Student: How does a binder cover a greasy patch of helices while also satisfying the charged side chains around it? That is the problem at this site on LldR, the lactate-responsive regulator from Desulfurella.

The target sequence is: MIFKPIKQKKISEEIVEQIELYIKDAILKPNEKLPSERDLAKMFEVSRSSVREALNMLEAKGLIESIQGDGTFIKSVGEDILKGVDNLLVKDPKLTWELMEIRKTLEVWAVEMAAKNADEESKKYVTEAYMELEKVSTKSNSGEYEDAEFHLSIIKASKNTVLYHMMMSIFNLLKDTVKVGREYVIKVKGLSKRELLLEHKAIMDAIIQNNPSFAKQSMLKHLSFIDQDFKNYLDKFSLQN

The starting minibinder, of 71 residues, is: GLSVDELWELWLDAKDDKERRRIGKETIKAIKKEVKELWNSDGDDEDEKKKKARIKFLHGIFMLVMRQLSQ

Structure prediction before any mutation:
């Protein structure tokens, strides 16, 4: 018999594939709460048992976590790796600085790749993130979320999916440090919110123009407060003395 | 004494380097005290998350104030 049965996918496997794709593309972000099992069944127009099976498969893959009484959440790809780092960060500000150095290095690499490789979809995504940052730039105590989203949009535009997921975790670890840094730049270094926004615009423009050299220069200027000479100075001072 | 948050606001708003350095030295002392107290405190999981967030916030201030003092 030369004809073989055509095998259809299980409904649960189709649900898994859709959610996996949304996680990969960051449509579903780390720590985001999924709709309930019942609501997902309505949205997918399938049985609750199919949804339950799919969620069990996703949890077994380590992509989601169910917290009893609270719901089901998207796991960070690098969460377990960076948990140990988080515990160290609270013990020593020097280690937070070391993580900032890693952030700077990876972002400079990513912005060059984004400018080199960005397609029209990536350019649109970066532009949209910039426009959201522009909208909130006038509010007194806002903008750190939109700032992080702008930086993440650039990393997504680099086409390195692994780096994108790792950087989401790194930015989460640094969010309180970034908030302090923004206050410092605005109030002490004298950059207005408008001038800070212009630094972001220069980076966006370099990507839109496919100019890796200008993208690198612009990102280095934007992150210039992170420098290696300061780390050596911090080694001389301890919170414990 | 003033809290770290009060000292941070004064530091951000300082008129010149002399004032900023004076406030900075007080800010460092207040940070060291608060971090020590937070390390010695106990709490549930939610309190531990808040403690970690607070310590990282204080570390951010510490780094920037120390940078200013080093100049």
């Amino acid at each position: 018999m030369i004809f073989k049965p055509i095998k259809q996918k299980k409904i649960s496997e189709e649900i898994v594939e859709q959610i996996e794709l949304y996680i990969k593309d960051a449509i579903l972000k780390p720590n985001e709460k999924l709709p309930s099992e019942r609501d997902l069944a309505k949205m997918f127009e399938v049985s609750r048992s199919s949804v339950r099976e799919a969620l069990n498969m996703l949890e077994a893959k380590g992509l989601i976590e169910s917290i009893q009484g609270d719901g089901t959440f998207i796991k960070s790809v690098g969460e377990d790796i960076l948990k140990g780092v988080d515990n160290l960060l609270v013990k020593d500000p020097k280690l937070t600085w070391e993580l900032m150095e890693i952030r700077k290095t990876l972002e400079v690499w990513a912005v060059e790749m984004a400018a080199k490789n960005a397609d029209e979809e990536s350019k649109k995504y970066v532009t949209e993130a910039y426009m959201e940052l522009e909208k909130v730039s006038t509010k007194s105590n806002s903008g750190e979320y939109e700032d992080a989203e702008f930086h993440l949009s650039i990393i997504k535009a680099s086409k390195n999916t692994v780096l994108y997921h790792m950087m989401m975790s790194i930015f989460n670890l640094l969010k309180d440090t970034v908030k302090v840094g923004r206050e410092y730049v605005i109030k002490v270094k004298g950059l207005s919110k408008r001038e800070l926004l212009l630094e972001h615009k220069a980076i966006m423009d370099a990507i839109i123009q496919n100019n890796p050299s200008f993208a690198k220069q612009s990102m280095l200027k934007h992150l210039s407060f992170i420098d290696q000479d300061f780390k050596n100075y911090l080694d001389k001072f301890s919170l414990q003395n | 004494g003033l809290s770290v948050d009060e000292l941070w606001e004064l530091w951000l708003d300082a008129k010149d380097d002399k004032e900023r350095r004076r406030i900075g030295k007080e800010t460092i002392k207040a940070i060291k005290k608060e971090v020590k107290e937070l390390w010695n405190s106990d709490g549930d999981d939610e309190d531990e998350k808040k403690k970690k967030a607070r310590i990282k916030f204080l570390h951010g201030i510490f780094m920037l104030v120390m940078r200013q003092l080093s100049q």

Tutor: The binder lays helix 3 along the site, with helices 1 and 2 adding contacts at the edges. Every structure and outcome here comes from prediction rather than measurement. Each step mutates the working design, meaning the best so far, and is compared with it.

Student: What does Lys56 to Leu do in the binder's helix 3?

Tutor: It is predicted to be strongly deleterious. Lys56 forms a salt bridge with target Asp86, which leucine cannot supply, and the variant has no reliable placement on the target. The working design is unchanged.

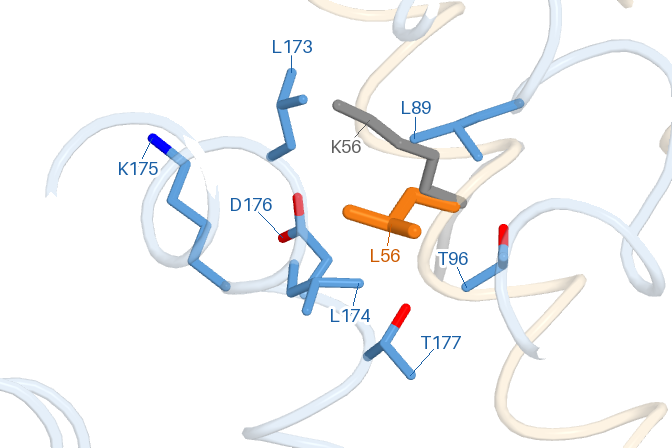
Lys56 (gray) to Leu (orange), overlaid on the earlier pose, with target residues including Leu89, Leu173 and Asp176 in blue. In every panel, a dashed line is a polar contact in that particular model; only those that persist from model to model count as bonds in the text.

Student: And Lys56 to Tyr?

Tutor: This is predicted to bind far worse too, again with an uncertain pose. Neither an aliphatic chain nor a polar ring substitutes for lysine, suggesting that a positive charge facing target Asp86 matters. Lys56 stays.

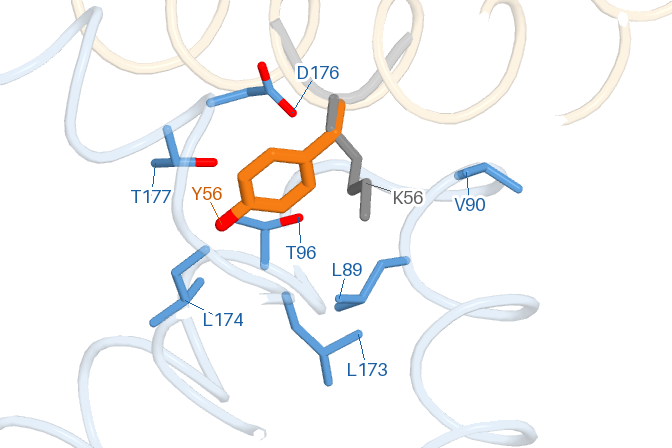
Lys56 to Tyr, overlaid on the earlier pose near target Leu89, Val90 and Leu173.

Student: What about Trp11 to Asn, in helix 1?

Tutor: That is predicted to diminish binding. Trp11 rests against target Tyr184 and Val188, and a small amide probably suits these nonpolar surfaces poorly. No dependable complex emerges, and the mutation is dropped.

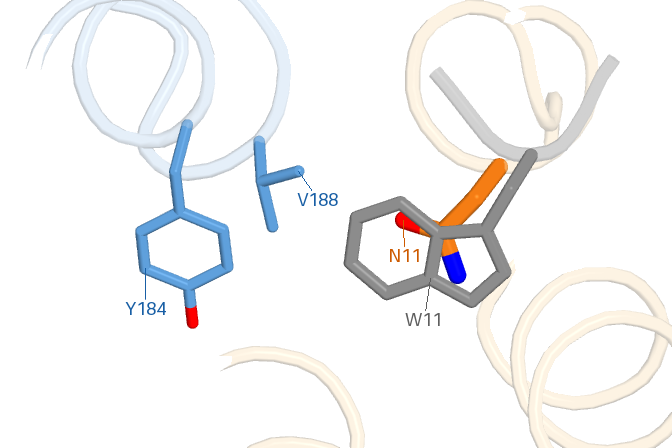
Trp11 to Asn beside target Tyr184 and Val188.

Student: How does Gly60 to Ala fare in helix 3?

Tutor: It is predicted to be beneficial. Glycine only grazes target Val180, whereas alanine sits against both Thr177 and Val180. Its methyl group probably fills a small gap, and alanine also favors helices. Ala60 enters the working design.

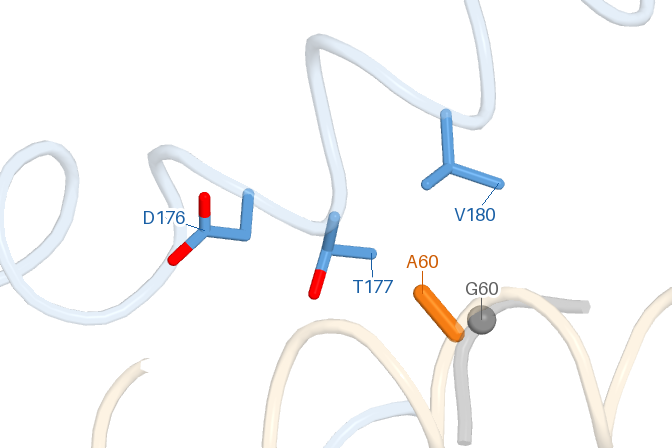
Gly60 to Ala with target Asp176, Thr177 and Val180.

Student: Suppose Trp8 to Asn comes with Ile55 to Val.

Tutor: The pair is predicted to be very harmful. In helix 1, Trp8 covers target Val180 and hydrogen-bonds to Glu183, while in helix 3, Ile55 touches target Val90. Both mutations remove nonpolar surface, and the variant cannot be placed reliably, but their effects cannot be separated. Neither is kept.

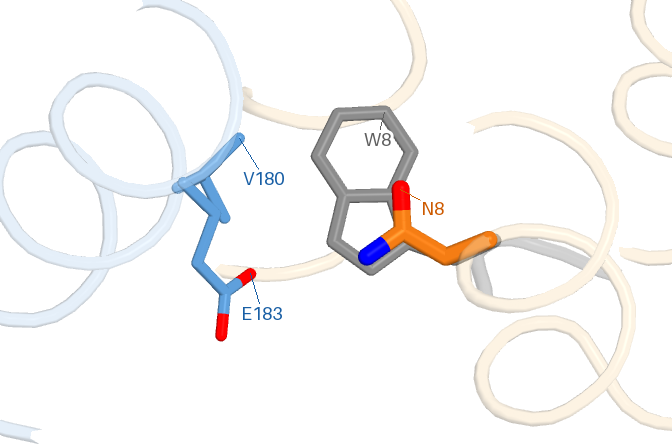
Trp8 to Asn, overlaid on the earlier pose near target Val180 and Glu183.

Student: And Lys32 to Ala with Met63 to Phe?

Tutor: Together they are predicted to diminish binding sharply. Lys32, in helix 2, leans on target Leu239, and Met63, in helix 3, nestles among target Pro93, Thr96, Trp97 and Phe230. A rigid ring may fit badly there, but without a trustworthy pose or separate variants, either mutation could be responsible. Both are dropped.

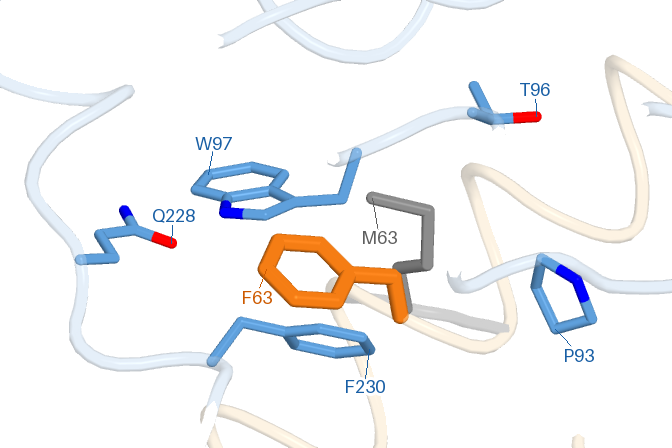
Met63 to Phe, overlaid on the earlier pose near target Pro93, Thr96, Trp97 and Phe230.

Student: What happens with His59 to Val?

Tutor: The variant is predicted to bind much worse. From helix 3, His59 hydrogen-bonds to the backbone of target Leu89 and touches Val90, Asp92, Pro93 and Leu239. Valine's side chain lacks both that reach and that bonding ability, which may explain why no convincing complex forms. His59 remains.

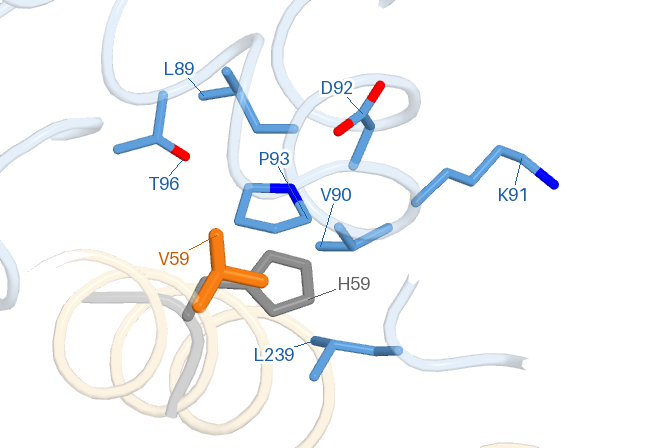
His59 to Val, overlaid on the earlier pose near target Leu89, Val90 and Pro93.

Student: What about Ala53 to Phe, in the same helix?

Tutor: It is predicted to be highly deleterious. Ala53 just brushes target Asp176, and a bulky nonpolar ring might crowd that carboxylate, although the new pose is too uncertain to tell. Alanine stays.

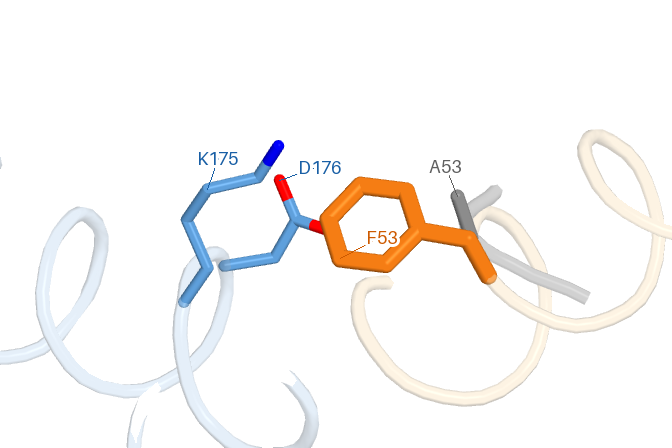
Ala53 to Phe, overlaid on the earlier pose near target Lys175 and Asp176.

Student: And Ala60 to His?

Tutor: This step is predicted to be very harmful. Histidine retains target Thr177 and Val180 and also reaches Trp97 and Met100, so the contacts alone do not explain the result. Perhaps burying a polar ring in so small a space costs more than it gains. Ala60 is retained.

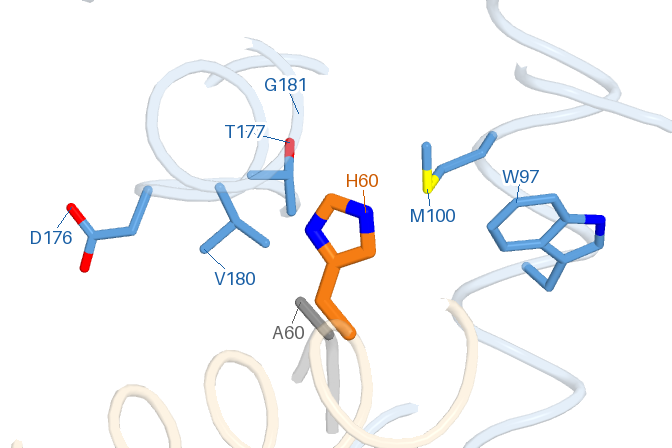
Ala60 to His among target Trp97, Met100, Thr177 and Val180.

Student: How does Leu12 to Tyr fare alongside Arg20 to Val?

Tutor: That variant is predicted to bind far worse. Leu12, in helix 1, lies against target Glu183 and Lys187, and Arg20, in helix 2, touches target Val188. Tyrosine's added bulk or valine's shorter reach could be responsible, but no reliable pose settles it. Neither is kept.

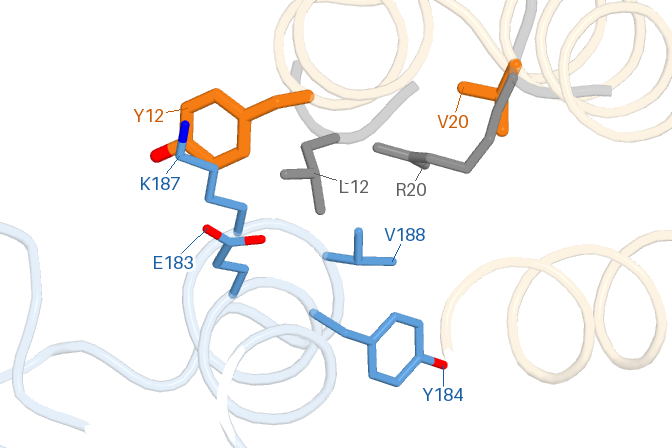
Leu12 to Tyr and Arg20 to Val, overlaid on the earlier pose near target Glu183, Lys187 and Val188.

Student: What does Ser70 to Pro do?

Tutor: It is predicted to be harmful. Ser70 rests on target Tyr233, which proline hardly reaches, although binder Gln71 picks up the contact. Proline cannot donate a backbone hydrogen bond and may distort the end of helix 3. Ser70 stays.

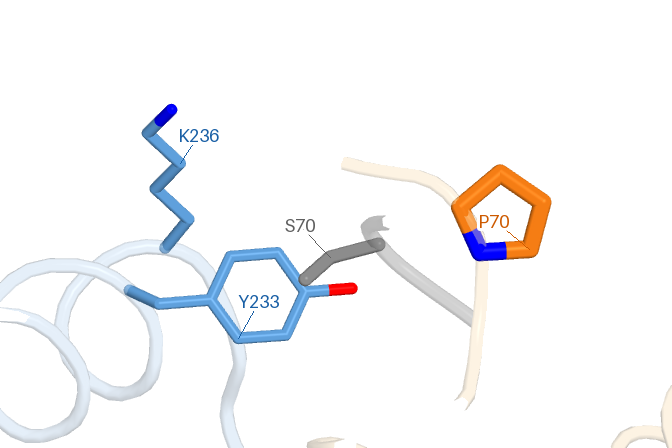
Ser70 to Pro beside target Tyr233 and Lys236.

Student: What do Met63 to Leu and Leu64 to Phe do together?

Tutor: They are predicted to boost binding greatly. Leu63 keeps methionine's contacts with target Pro93, Thr96, Trp97 and Phe230 and adds Leu234. Next along helix 3, Leu64 meets only target Val180 and Tyr184, while Phe64 also reaches Trp97, Thr177, Gly181 and Phe225. The pair seems to fill the hydrophobic center more completely, though neither can be credited alone. Both join the working design.

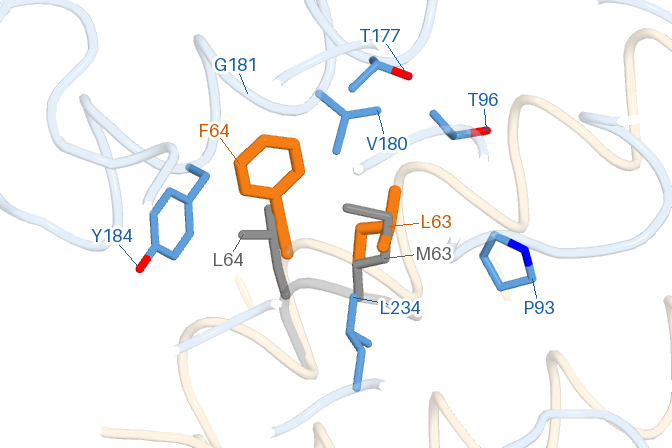
Met63 to Leu and Leu64 to Phe among target Pro93, Thr96, Val180, Tyr184 and Leu234.

Student: What about Phe57 to Tyr?

Tutor: It is predicted to be neutral. Either ring reaches from helix 3 to target Asp176 and Val180, and the hydroxyl appears to add nothing. Phe57 stays.

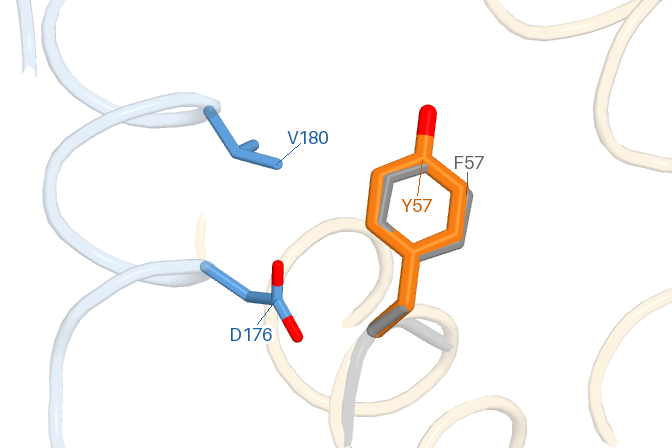
Phe57 to Tyr beside target Asp176 and Val180.

Student: And Trp11 to Phe?

Tutor: That is predicted to be helpful. Phenylalanine keeps target Val188 but loses Tyr184, so the contacts do not explain the gain. Taken with asparagine's result, it suggests that this position prefers a nonpolar ring without needing tryptophan's size. Phe11 joins the working design.

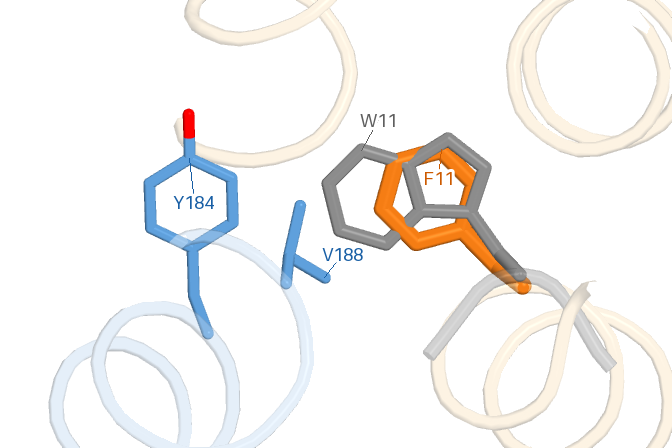
Trp11 to Phe beside target Tyr184 and Val188.

Student: How does Arg67 to Ile fare in helix 3?

Tutor: It is predicted to be harmless, with no clear gain. Both side chains touch target Tyr184 and Phe230, and isoleucine adds Trp97 and Gln228. The charge seems dispensable, but Arg67 is retained.

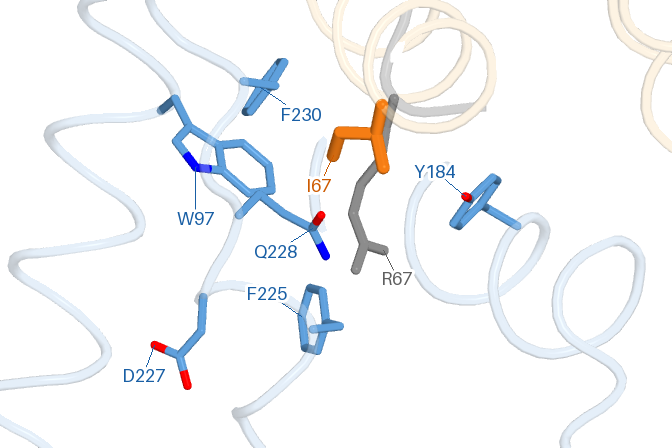
Arg67 to Ile among target Trp97, Tyr184, Gln228 and Phe230.

Student: And Phe62 to Val, in the same helix?

Tutor: This mutation is predicted to be neutral. Valine keeps target Pro93 and trades Leu239 for Phe237, apparently an even exchange of nonpolar contacts. Phe62 stays.

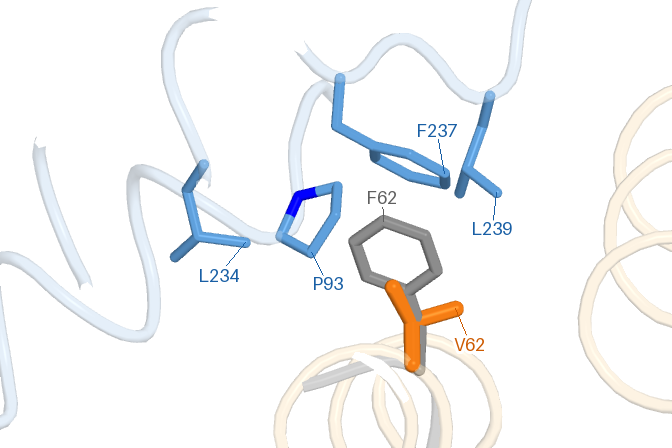
Phe62 to Val among target Pro93, Leu234, Phe237 and Leu239.

Student: Which design ranks best overall?

Tutor: The one carrying Phe11, Ala60, Leu63 and Phe64, which is predicted to bind far better than the start, with a confidently modelled interface.

Its sequence is: GLSVDELWELFLDAKDDKERRRIGKETIKAIKKEVKELWNSDGDDEDEKKKKARIKFLHAIFLFVMRQLSQ

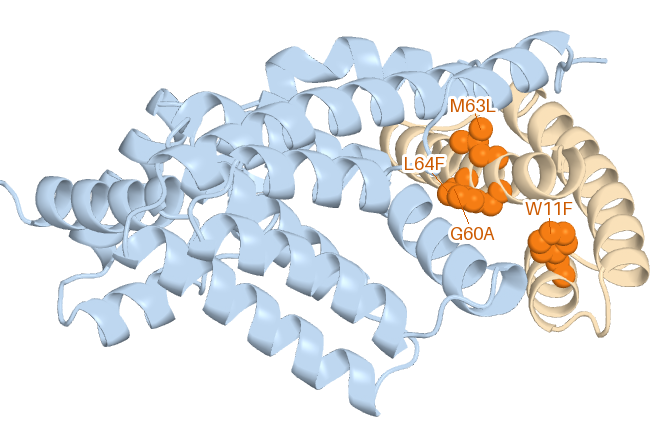
The final complex, with the target pale blue, the binder pale orange and side chains that differ from the start as orange spheres.

Student: What does this target want from a binder?

Tutor: The predictions favor a closely fitted nonpolar face on helix 3, with small Ala60 against target Thr177 and Val180, and binder Leu63 paired with Phe64 across the hydrophobic center. They also favor keeping two polar anchors, Lys56 for target Asp86 and His59 for the backbone of target Leu89. On helix 1, Phe11 suits target Val188. Binder Trp8 and Leu12 look worth keeping, though they are only changed alongside other residues, while positions 57, 62 and 67 tolerate the alternatives tried. The predictions disfavor a bulky ring at binder position 53 or 60, asparagine at 11 and proline at 70.